The starting design is a nanobody (VHH) that lays its CDR loops across strands and loops of its target, a GntR family transcriptional regulator from Jiangellaceae.

Target sequence, possibly one domain of the protein: MVEITTDDPRPPYVQIADDIRAQIDAGALKAGEKLPSGRELSTRYGVASMTVQRAMQLLRSEGRVVSWQGRGNFIADAGPEDSTDTAARIAWLEQAVRGLTERVDSLDARLGKADRG

Starting binder sequence: QVQLQESGGGLVQAGGSLRLSCTASGRIPSNYLVGWFRQAPGKDREFVAAILLAAGVTDNAGSVKGRFTISRDNAKNTVYLQMNSLKPEDTAVYYCAAKPPSDSRASEEYEYWGQGTQVTVSS

Predicted starting complex, target first:
């Protein structure tokens, strides 16, 4: 798992989601696999539990992760781009746009104002 | 509106096998569980097994673990229950049902139900 940094223009929860997504795309995390608990992910990434929850929410909205309350979070079989359900595709795209907007805002802050020691 | 239809029930000798199918007439949300319940005459409806459609993760009742296997084919909008090593006490009407994901096995939490298929295991 990658290190989460404040120098990165991406918010920490986006960095976590991107790392997990990369592991899924690379085949290191397979469909049906259980993700580590929120506590374990918080420890591994060095972030607050709320940051992990937000990352999981993003991955769930993208159809990459599915939650089974009381059992955990699991890697889903297919991403939202494979879906034929227009409403699900729209919801996924809306979440992706929000994530990208936050990344752009973070980048703008870094380029214009961020570097004060 | 989703309607569930079971098939594959019938009469089988003890030790035999059957495969039940549950086909949905519409789209079940991929984050849903689909499960099987059974009800023998004079008994309460009993949880048998469930599968998380999006991930293929399963939950099996202890009484059927190792003998029954739940699986799904999302392309066919179908969930299967493979029943092996059948015993007379498996005789029941088997129901397919679907709900949002939670750890509860309670039948009251299932939103969609099929009409059931009879399984009879003779000694």
């Amino acid at each position: 798992m990658v290190e989460i940094t404040t120098d990165d223009p991406r918010p920490p929860y986006v960095q976590i989601a991107d790392d997990i997504r990369a592991q899924i795309d690379a085949g290191a995390l397979k469909a049906g696999e259980k993700l580590p608990s929120g506590r374990e992910l918080s420890t591994r990434y060095g972030v607050a539990s709320m940051t992990v929850q937000r990352a999981m929410q993003l991955l769930r909205s993208e159809g990459r992760v599915v939650s089974w309350q009381g059992r955990g979070n699991f890697i889903a079989d297919a991403g939202p781009e494979d879906s034929t359900d227009t409403a699900a595709r729209i919801a996924w795209l809306e979440q992706a746009v929000r994530g990208l907007t936050e990344r752009v805002d973070s980048l703008d802050a870094r380029l214009g104002k961020a570097d004060r020691g | 509106q989703v309607q569930l239809q079971e098939s594959g029930g019938g009469l089988v000798q003890a030790g035999g096998s059957l495969r039940l199918s549950c086909t949905a007439s519409g789209r079940i949300p991929s984050n849903y569980l689909v499960g099987w319940f059974r009800q023998a005459p004079g008994k309460d409806r009993e949880f048998v097994a469930a599968i998380l459609l999006a991930a293929g993760v399963t939950d099996n009742a202890g009484s059927v673990k190792g003998r029954f296997t739940i699986s799904r084919d999302n392309a066919k909008n179908t969930v299967y229950l493979q029943m092996n090593s059948l015993k007379p006490e498996d005789t029941a009407v088997y129901y397919c049902a679907a709900k949002p994901p939670s750890d509860s096995r309670a039948s009251e939490e299932y939103e969609y139900w099929g009409q059931g298929t009879q399984v009879t295991v003779s000694s």

All structures and binding effects here are computed, not measured. Numbering is sequential along each chain and follows no antibody scheme.

The interface centres on target Trp68, which touches binder Leu33 in CDR1, Leu52, Val57 and Asp59 in CDR2, and Pro101 in CDR3. Salt bridges join binder Asp59 to target Arg71 and binder framework Arg72 to target Asp77. Binder Ala54, Ser102 and Asp103 add backbone hydrogen bonds to target Asp77, Trp68 and Gln69, respectively.

## Mutant 1: position 104

The binder's first edit is Ser104 to Pro, at a CDR3 position with no lasting target contact. The mutant ranks higher than the start, and the edit is kept. Pro104 rests against target Trp68, the backbone hydrogen bond with target Gln69 passes from binder Asp103 to Pro101, and binder Ser102 also meets that glutamine. Proline probably helps by stiffening the loop and offering the indole a nonpolar ring.

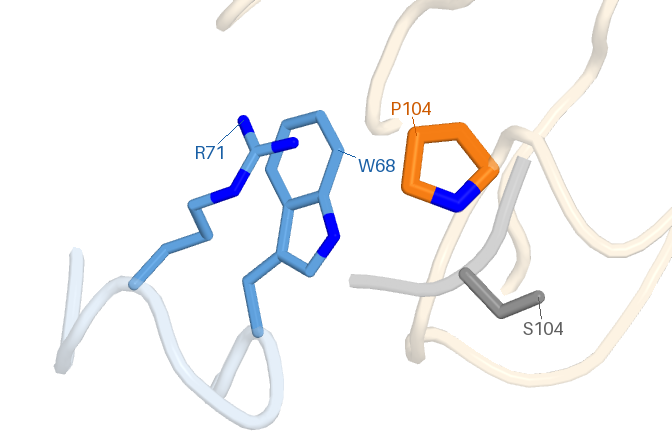
Ser104 to Pro is overlaid near target Trp68 and Arg71, with the old side chain gray, the new one orange and target residues blue. Here and below, any dashes link polar atoms that lie close in one sampled model; the text counts only contacts that most of the models share.

## Mutant 2: positions 27, 33 and 104

This mutant combines Arg27 to Leu, Leu33 to Ile and Pro104 to Val. Arg27 in CDR1 forms a salt bridge with target Asp85, and the other two touch target Trp68. The combination comes out behind in the prediction and is dropped. The binder shifts, and of the three new residues only Ile33 holds a steady contact. Losing the salt bridge or the proline could each be responsible.

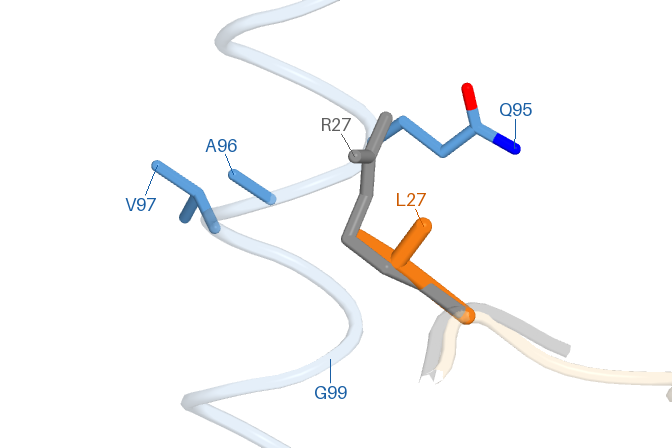
Arg27 to Leu is overlaid near target Gln95, Ala96, Val97 and Gly99.

## Mutant 3: position 54

Ala54 to Val alters a CDR2 residue that lies against target Val66 and shares a backbone hydrogen bond with target Asp77. It ranks far lower than the best design so far. Val54 trades both contacts for target Ala31, and the repositioned binder loses its Arg72 salt bridge. The site seems too tight for a branched side chain.

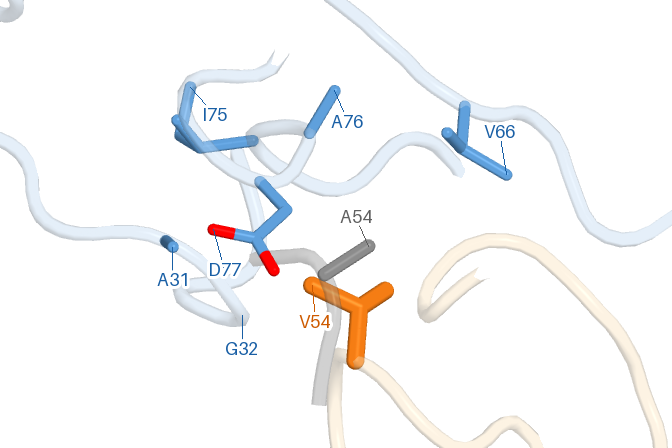
Ala54 to Val is shown with target Ala31, Val66 and Asp77.

## Mutant 4: position 52

In CDR2, Leu52 to Phe replaces a side chain touching target Val66 and Trp68. The edit is predicted to impair binding severely. Phe52 keeps both partners and adds target Ser67 and Phe74, while binder Asp59 leaves the tryptophan. These contacts do not explain so large a drop, though the rigid ring may crowd the site.

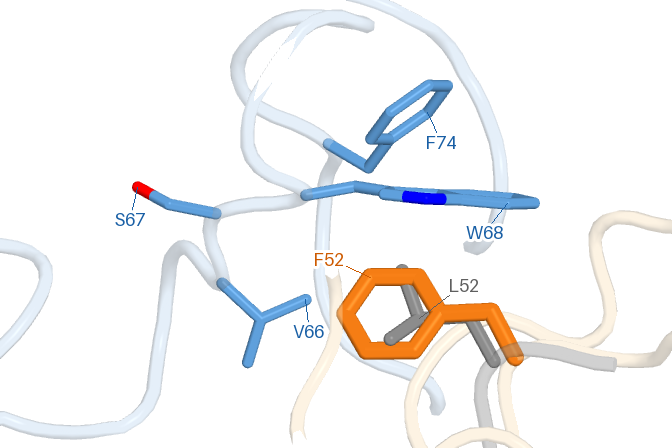
Leu52 to Phe appears among target Val66, Ser67, Trp68 and Phe74.

## Mutant 5: position 55

Ala55 to Asn changes a CDR2 residue whose backbone hydrogen-bonds to that of target Gly32. By the model, the mutant is much less likely to bind. It cannot be placed reliably on the target, so its contacts are unknown. A larger, polar side chain may disturb the close approach of the two backbones.

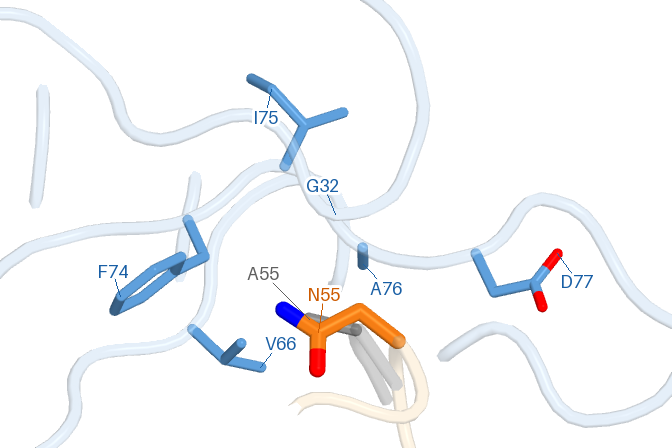
Ala55 to Asn is shown with target Gly32, Phe74 and Asp77.

## Mutant 6: position 30

Ser30 to Phe puts an aromatic ring at a CDR1 position that has no steady partner. The mutant outperforms in silico and becomes the best design so far. Phe30 lies against target Gly63, and no existing contact is lost. Glycine leaves its backbone exposed, which plausibly gives the ring a surface to cover.

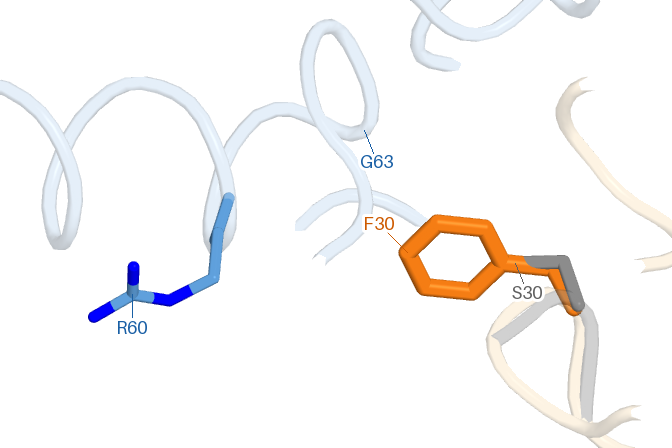
Ser30 to Phe appears beside target Arg60 and Gly63.

## Mutant 7: position 33

Leu33 to Ile now comes alone, at a residue touching target Trp68. The ranking is essentially unchanged, so leucine stays. Ile33 still meets the tryptophan, binder Asp59 slips off it, and binder Pro104 reaches target Arg71. Either isomer seems to supply enough nonpolar surface, suggesting that this edit alone does not account for mutant 2.

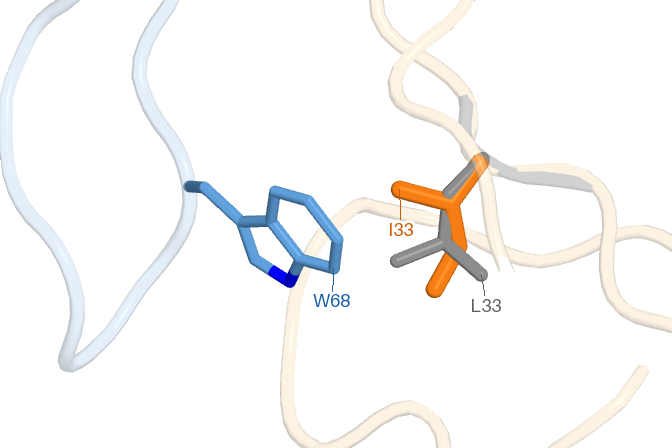
Leu33 to Ile is overlaid beside target Trp68.

## Mutant 8: position 57

Val57 to Ile adds one carbon to a CDR2 side chain that contacts target Gly32, Trp68 and Phe74. This mutant ranks lower. Ile57 retains all three partners, and the only loss is binder Asp59's contact with the tryptophan, which mutant 7 sheds without penalty. Valine may already fill the available space.

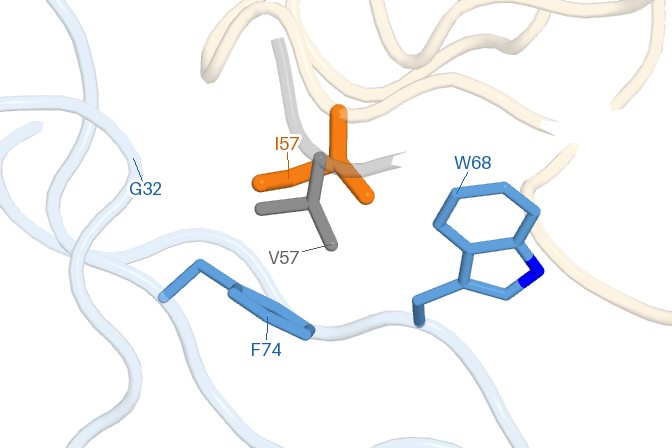
Val57 to Ile is shown with target Gly32, Trp68 and Phe74.

## Mutant 9: position 50

Ala50 to Val enlarges a CDR2 residue with no consistent target contact. The prediction comes out about level, and the edit is not adopted. Val50 reaches target Trp68 as binder Asp59 loses touch with it, so the two changes may offset each other.

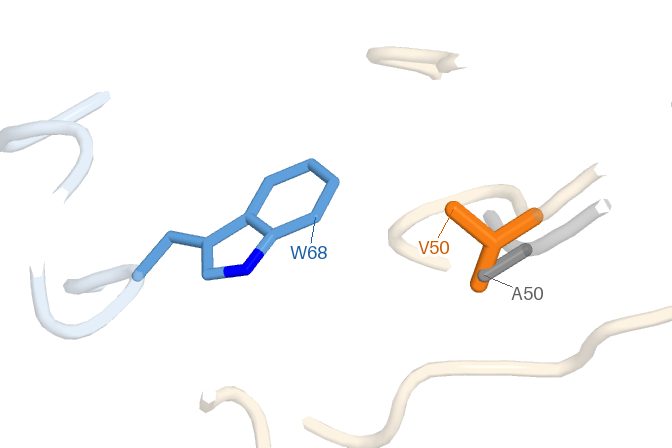
Ala50 to Val appears next to target Trp68.

## Mutant 10: position 52

Leu52 to Arg puts a charge where leucine meets target Val66 and Trp68. The mutant falls far behind in the prediction, and the model finds no dependable placement for it. Burying a long, charged side chain on this nonpolar patch is probably costly.

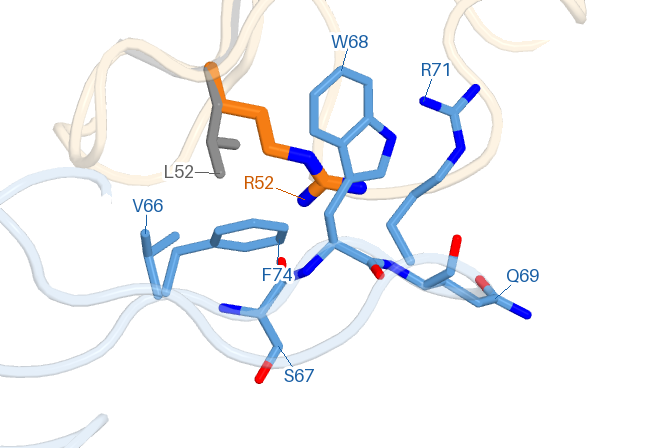
Leu52 to Arg is laid onto the earlier pose near target Val66, Trp68, Arg71 and Phe74.

## Mutant 11: positions 33, 50 and 99

Leu33 to Ile and Ala50 to Val are joined by Lys99 to Gly in CDR3. Of the old residues, only Leu33 has a steady partner, target Trp68. The trio is predicted to improve binding, and all three edits carry forward.

Ile33 and Val50 both touch the tryptophan, while Gly99 makes no stable target contact. Binder Leu52 gains target Phe74 and binder Pro104 gains target Arg71, while binder Asp59 and Ser102 stop resting on target Trp68 and Gln69, respectively. Glycine may let CDR3 settle differently, but this mutant cannot assign credit to one edit.

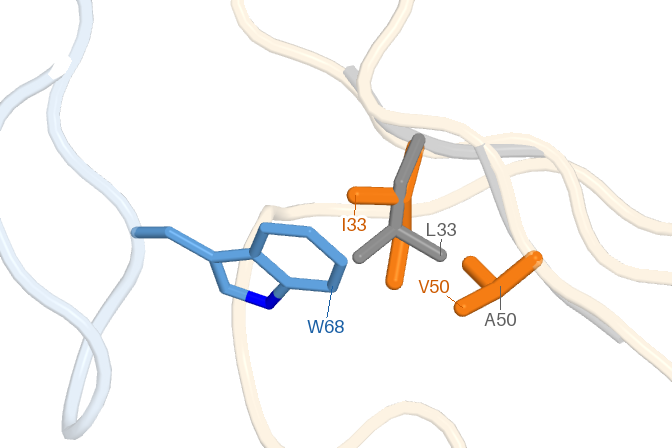
Leu33 to Ile and Ala50 to Val are overlaid around target Trp68.

## Mutant 12: position 26

Gly26 to Ala adds a methyl group to a CDR1 residue that only grazes target Asp85. Predicted binding hardly moves, and glycine remains. Ala26 has no regular partner, so the faint contact probably contributes little.

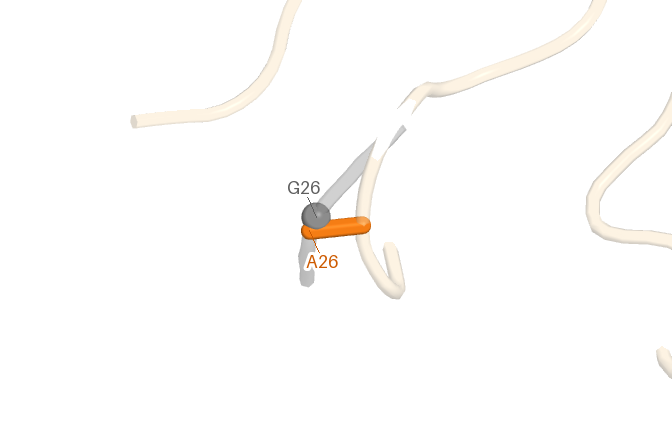
Gly26 to Ala is overlaid with no target residue close enough to draw.

## Mutant 13: positions 54, 55 and 102

The edits are Ala54 to Gly, Ala55 to Arg and Ser102 to Tyr. The old residues make backbone hydrogen bonds to target Asp77, Gly32 and Trp68, respectively, and Ala54 also touches target Val66. The mutant underperforms heavily in silico. With no trustworthy pose, the cause is uncertain: glycine may loosen CDR2, or either large side chain may force the backbones apart.

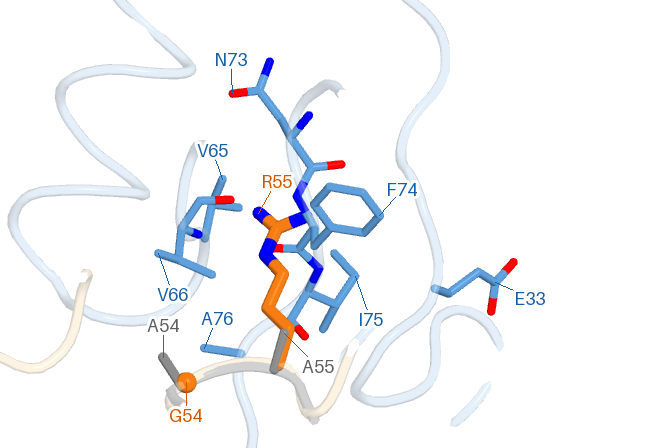
Ala54 to Gly and Ala55 to Arg are laid onto the earlier pose near target Glu33, Val66 and Phe74.

## Mutant 14: position 50

Val50 to Ala restores the starting residue where valine touches target Trp68. It ranks about even with the best design so far, which keeps valine. Here alanine also reaches the tryptophan, so the extra methyl groups look dispensable. This mutant differs from mutant 7 only by Gly99, which indirectly points to that glycine, at least alongside Ile33, as a source of mutant 11's gain.

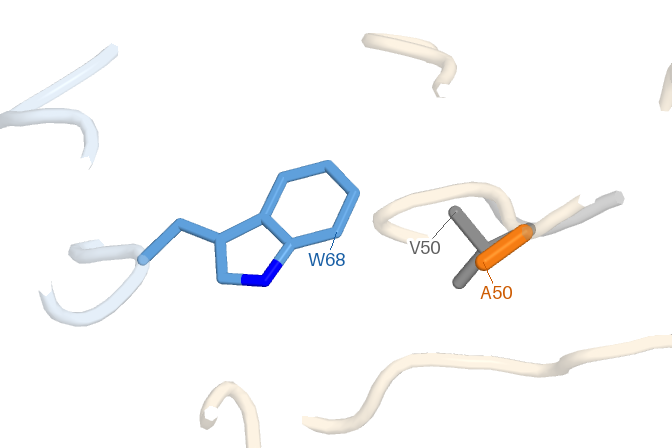
Val50 to Ala is shown beside target Trp68.

## Mutant 15: position 52

Leu52 to Val shortens a side chain that now spans target Val66, Trp68 and Phe74. The model rates this mutant less likely to bind. Val52 reaches only the tryptophan, while binder Ile33 loses target Trp68 and binder Ala54 loses target Val66. Since phenylalanine and arginine also rank lower, the site appears to suit leucine's particular length and nonpolar shape.

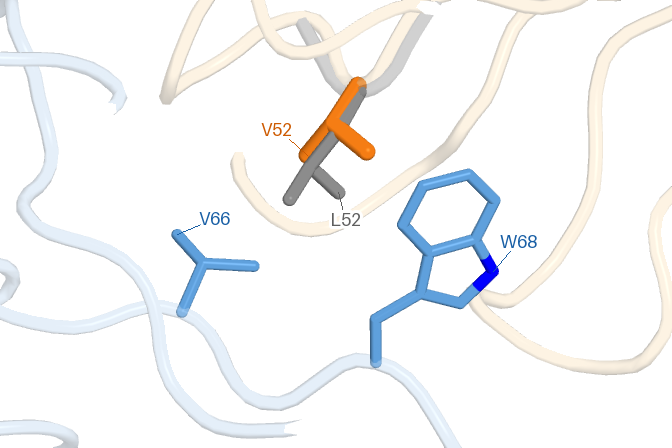
Leu52 to Val is overlaid near target Val66 and Trp68.

## Mutant 16: positions 31, 50 and 104

Asn31 to Trp, Val50 to Tyr and Pro104 to Tyr introduce three aromatic residues. Asn31 in CDR1 brushes target Val66, Val50 touches target Trp68, and Pro104 meets target Trp68 and Arg71. The set ranks far lower and yields no reliable complex. Crowding around the tryptophan is plausible, though the edits cannot be separated.

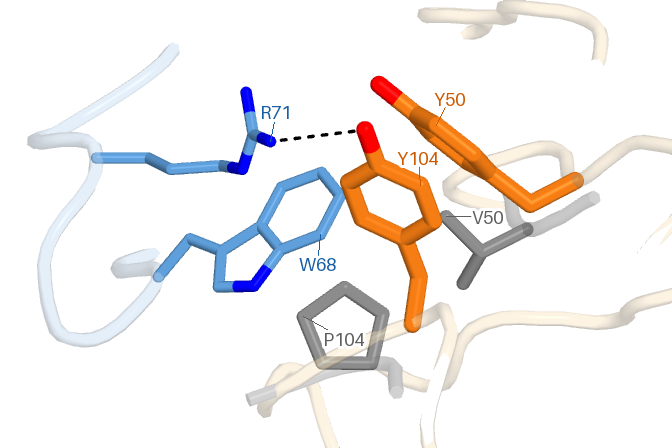
Pro104 to Tyr and Val50 to Tyr appear with target Trp68 and Arg71.

## Mutant 17: position 50

Val50 to Leu lengthens a side chain lying against target Trp68. The edit is predicted to impair binding greatly. Leu50 still touches the tryptophan, and binder Pro104 loses target Arg71, a small change for such a drop. As alanine and valine both fit, a size limit seems likely, consistent with the tyrosine in mutant 16.

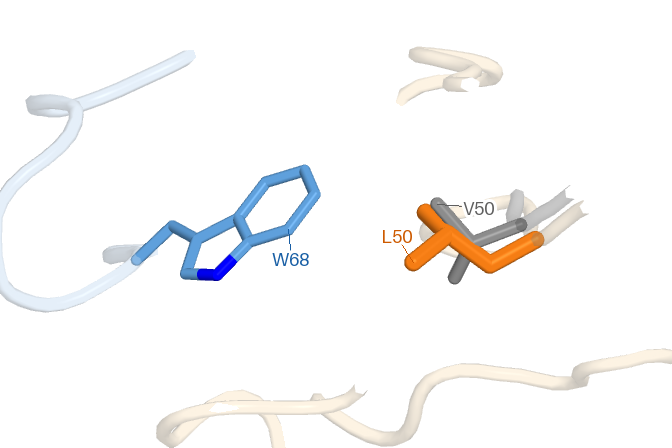
Val50 to Leu is shown against target Trp68.

## Mutant 18: positions 31, 33 and 102

Asn31 to Phe, Ile33 to Ser and Ser102 to Pro come together. Asn31 lightly contacts target Val66, while Ile33 rests on target Trp68 and Ser102 makes a backbone hydrogen bond to it. The mutant comes out far behind in the prediction, with no credible binding arrangement. Serine removes nonpolar surface, proline lacks a backbone NH and phenylalanine adds bulk, and any of these could contribute.

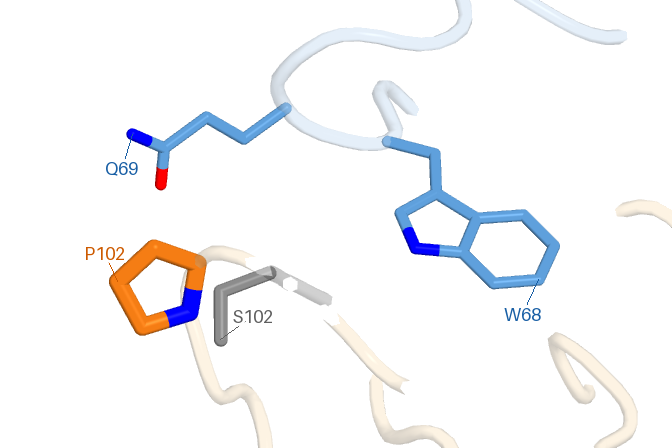
Ser102 to Pro is laid onto the earlier pose beside target Trp68 and Gln69.

## The best design and what the target favors

Mutant 11 is the best overall, ranking far higher than the start with a confidently predicted interface. It carries Ser30 to Phe, Leu33 to Ile, Ala50 to Val, Lys99 to Gly and Ser104 to Pro.

Final binder sequence: QVQLQESGGGLVQAGGSLRLSCTASGRIPFNYIVGWFRQAPGKDREFVAVILLAAGVTDNAGSVKGRFTISRDNAKNTVYLQMNSLKPEDTAVYYCAAGPPSDPRASEEYEYWGQGTQVTVSS

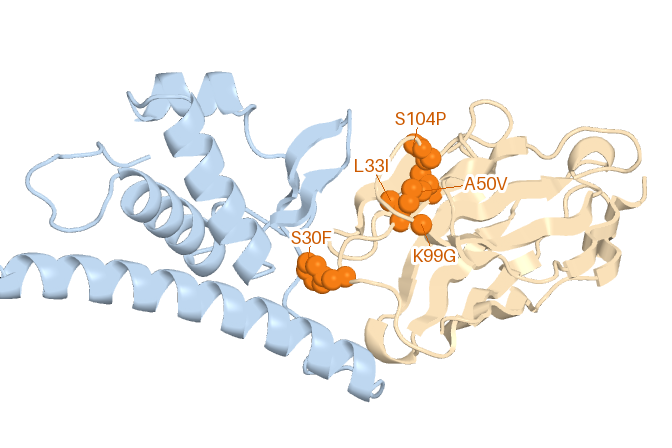
The final complex has the target in pale blue, the binder in pale orange and the side chains that differ from the start as orange spheres.

The predictions favor a closely fitted, nonaromatic hydrophobic cluster around target Trp68 and its strand neighbours Val66 and Phe74. On the binder, that means leucine at 52, valine at 57, leucine or isoleucine at 33, alanine or valine at 50, and proline at 104 alongside the unvaried Pro101. Glycine at 99 may help indirectly.

Around this core, they favor alanine at binder positions 54 and 55, whose backbones bond to target Asp77 and Gly32. The best model retains the backbone bond from binder Ser102 and the salt bridges from binder Asp59 and Arg72, though none of these residues is edited alone. Added bulk is favored at binder position 30, where phenylalanine covers target Gly63 and, in the final model, Trp92. Nearby, binder Arg27 lies on the target's helical Ala87 and Ala91.

The predictions argue against enlarging binder positions 54, 55 or 57, going beyond valine at 50, or making 52 shorter, aromatic or positively charged. In this core, fit appears to matter more than added contacts.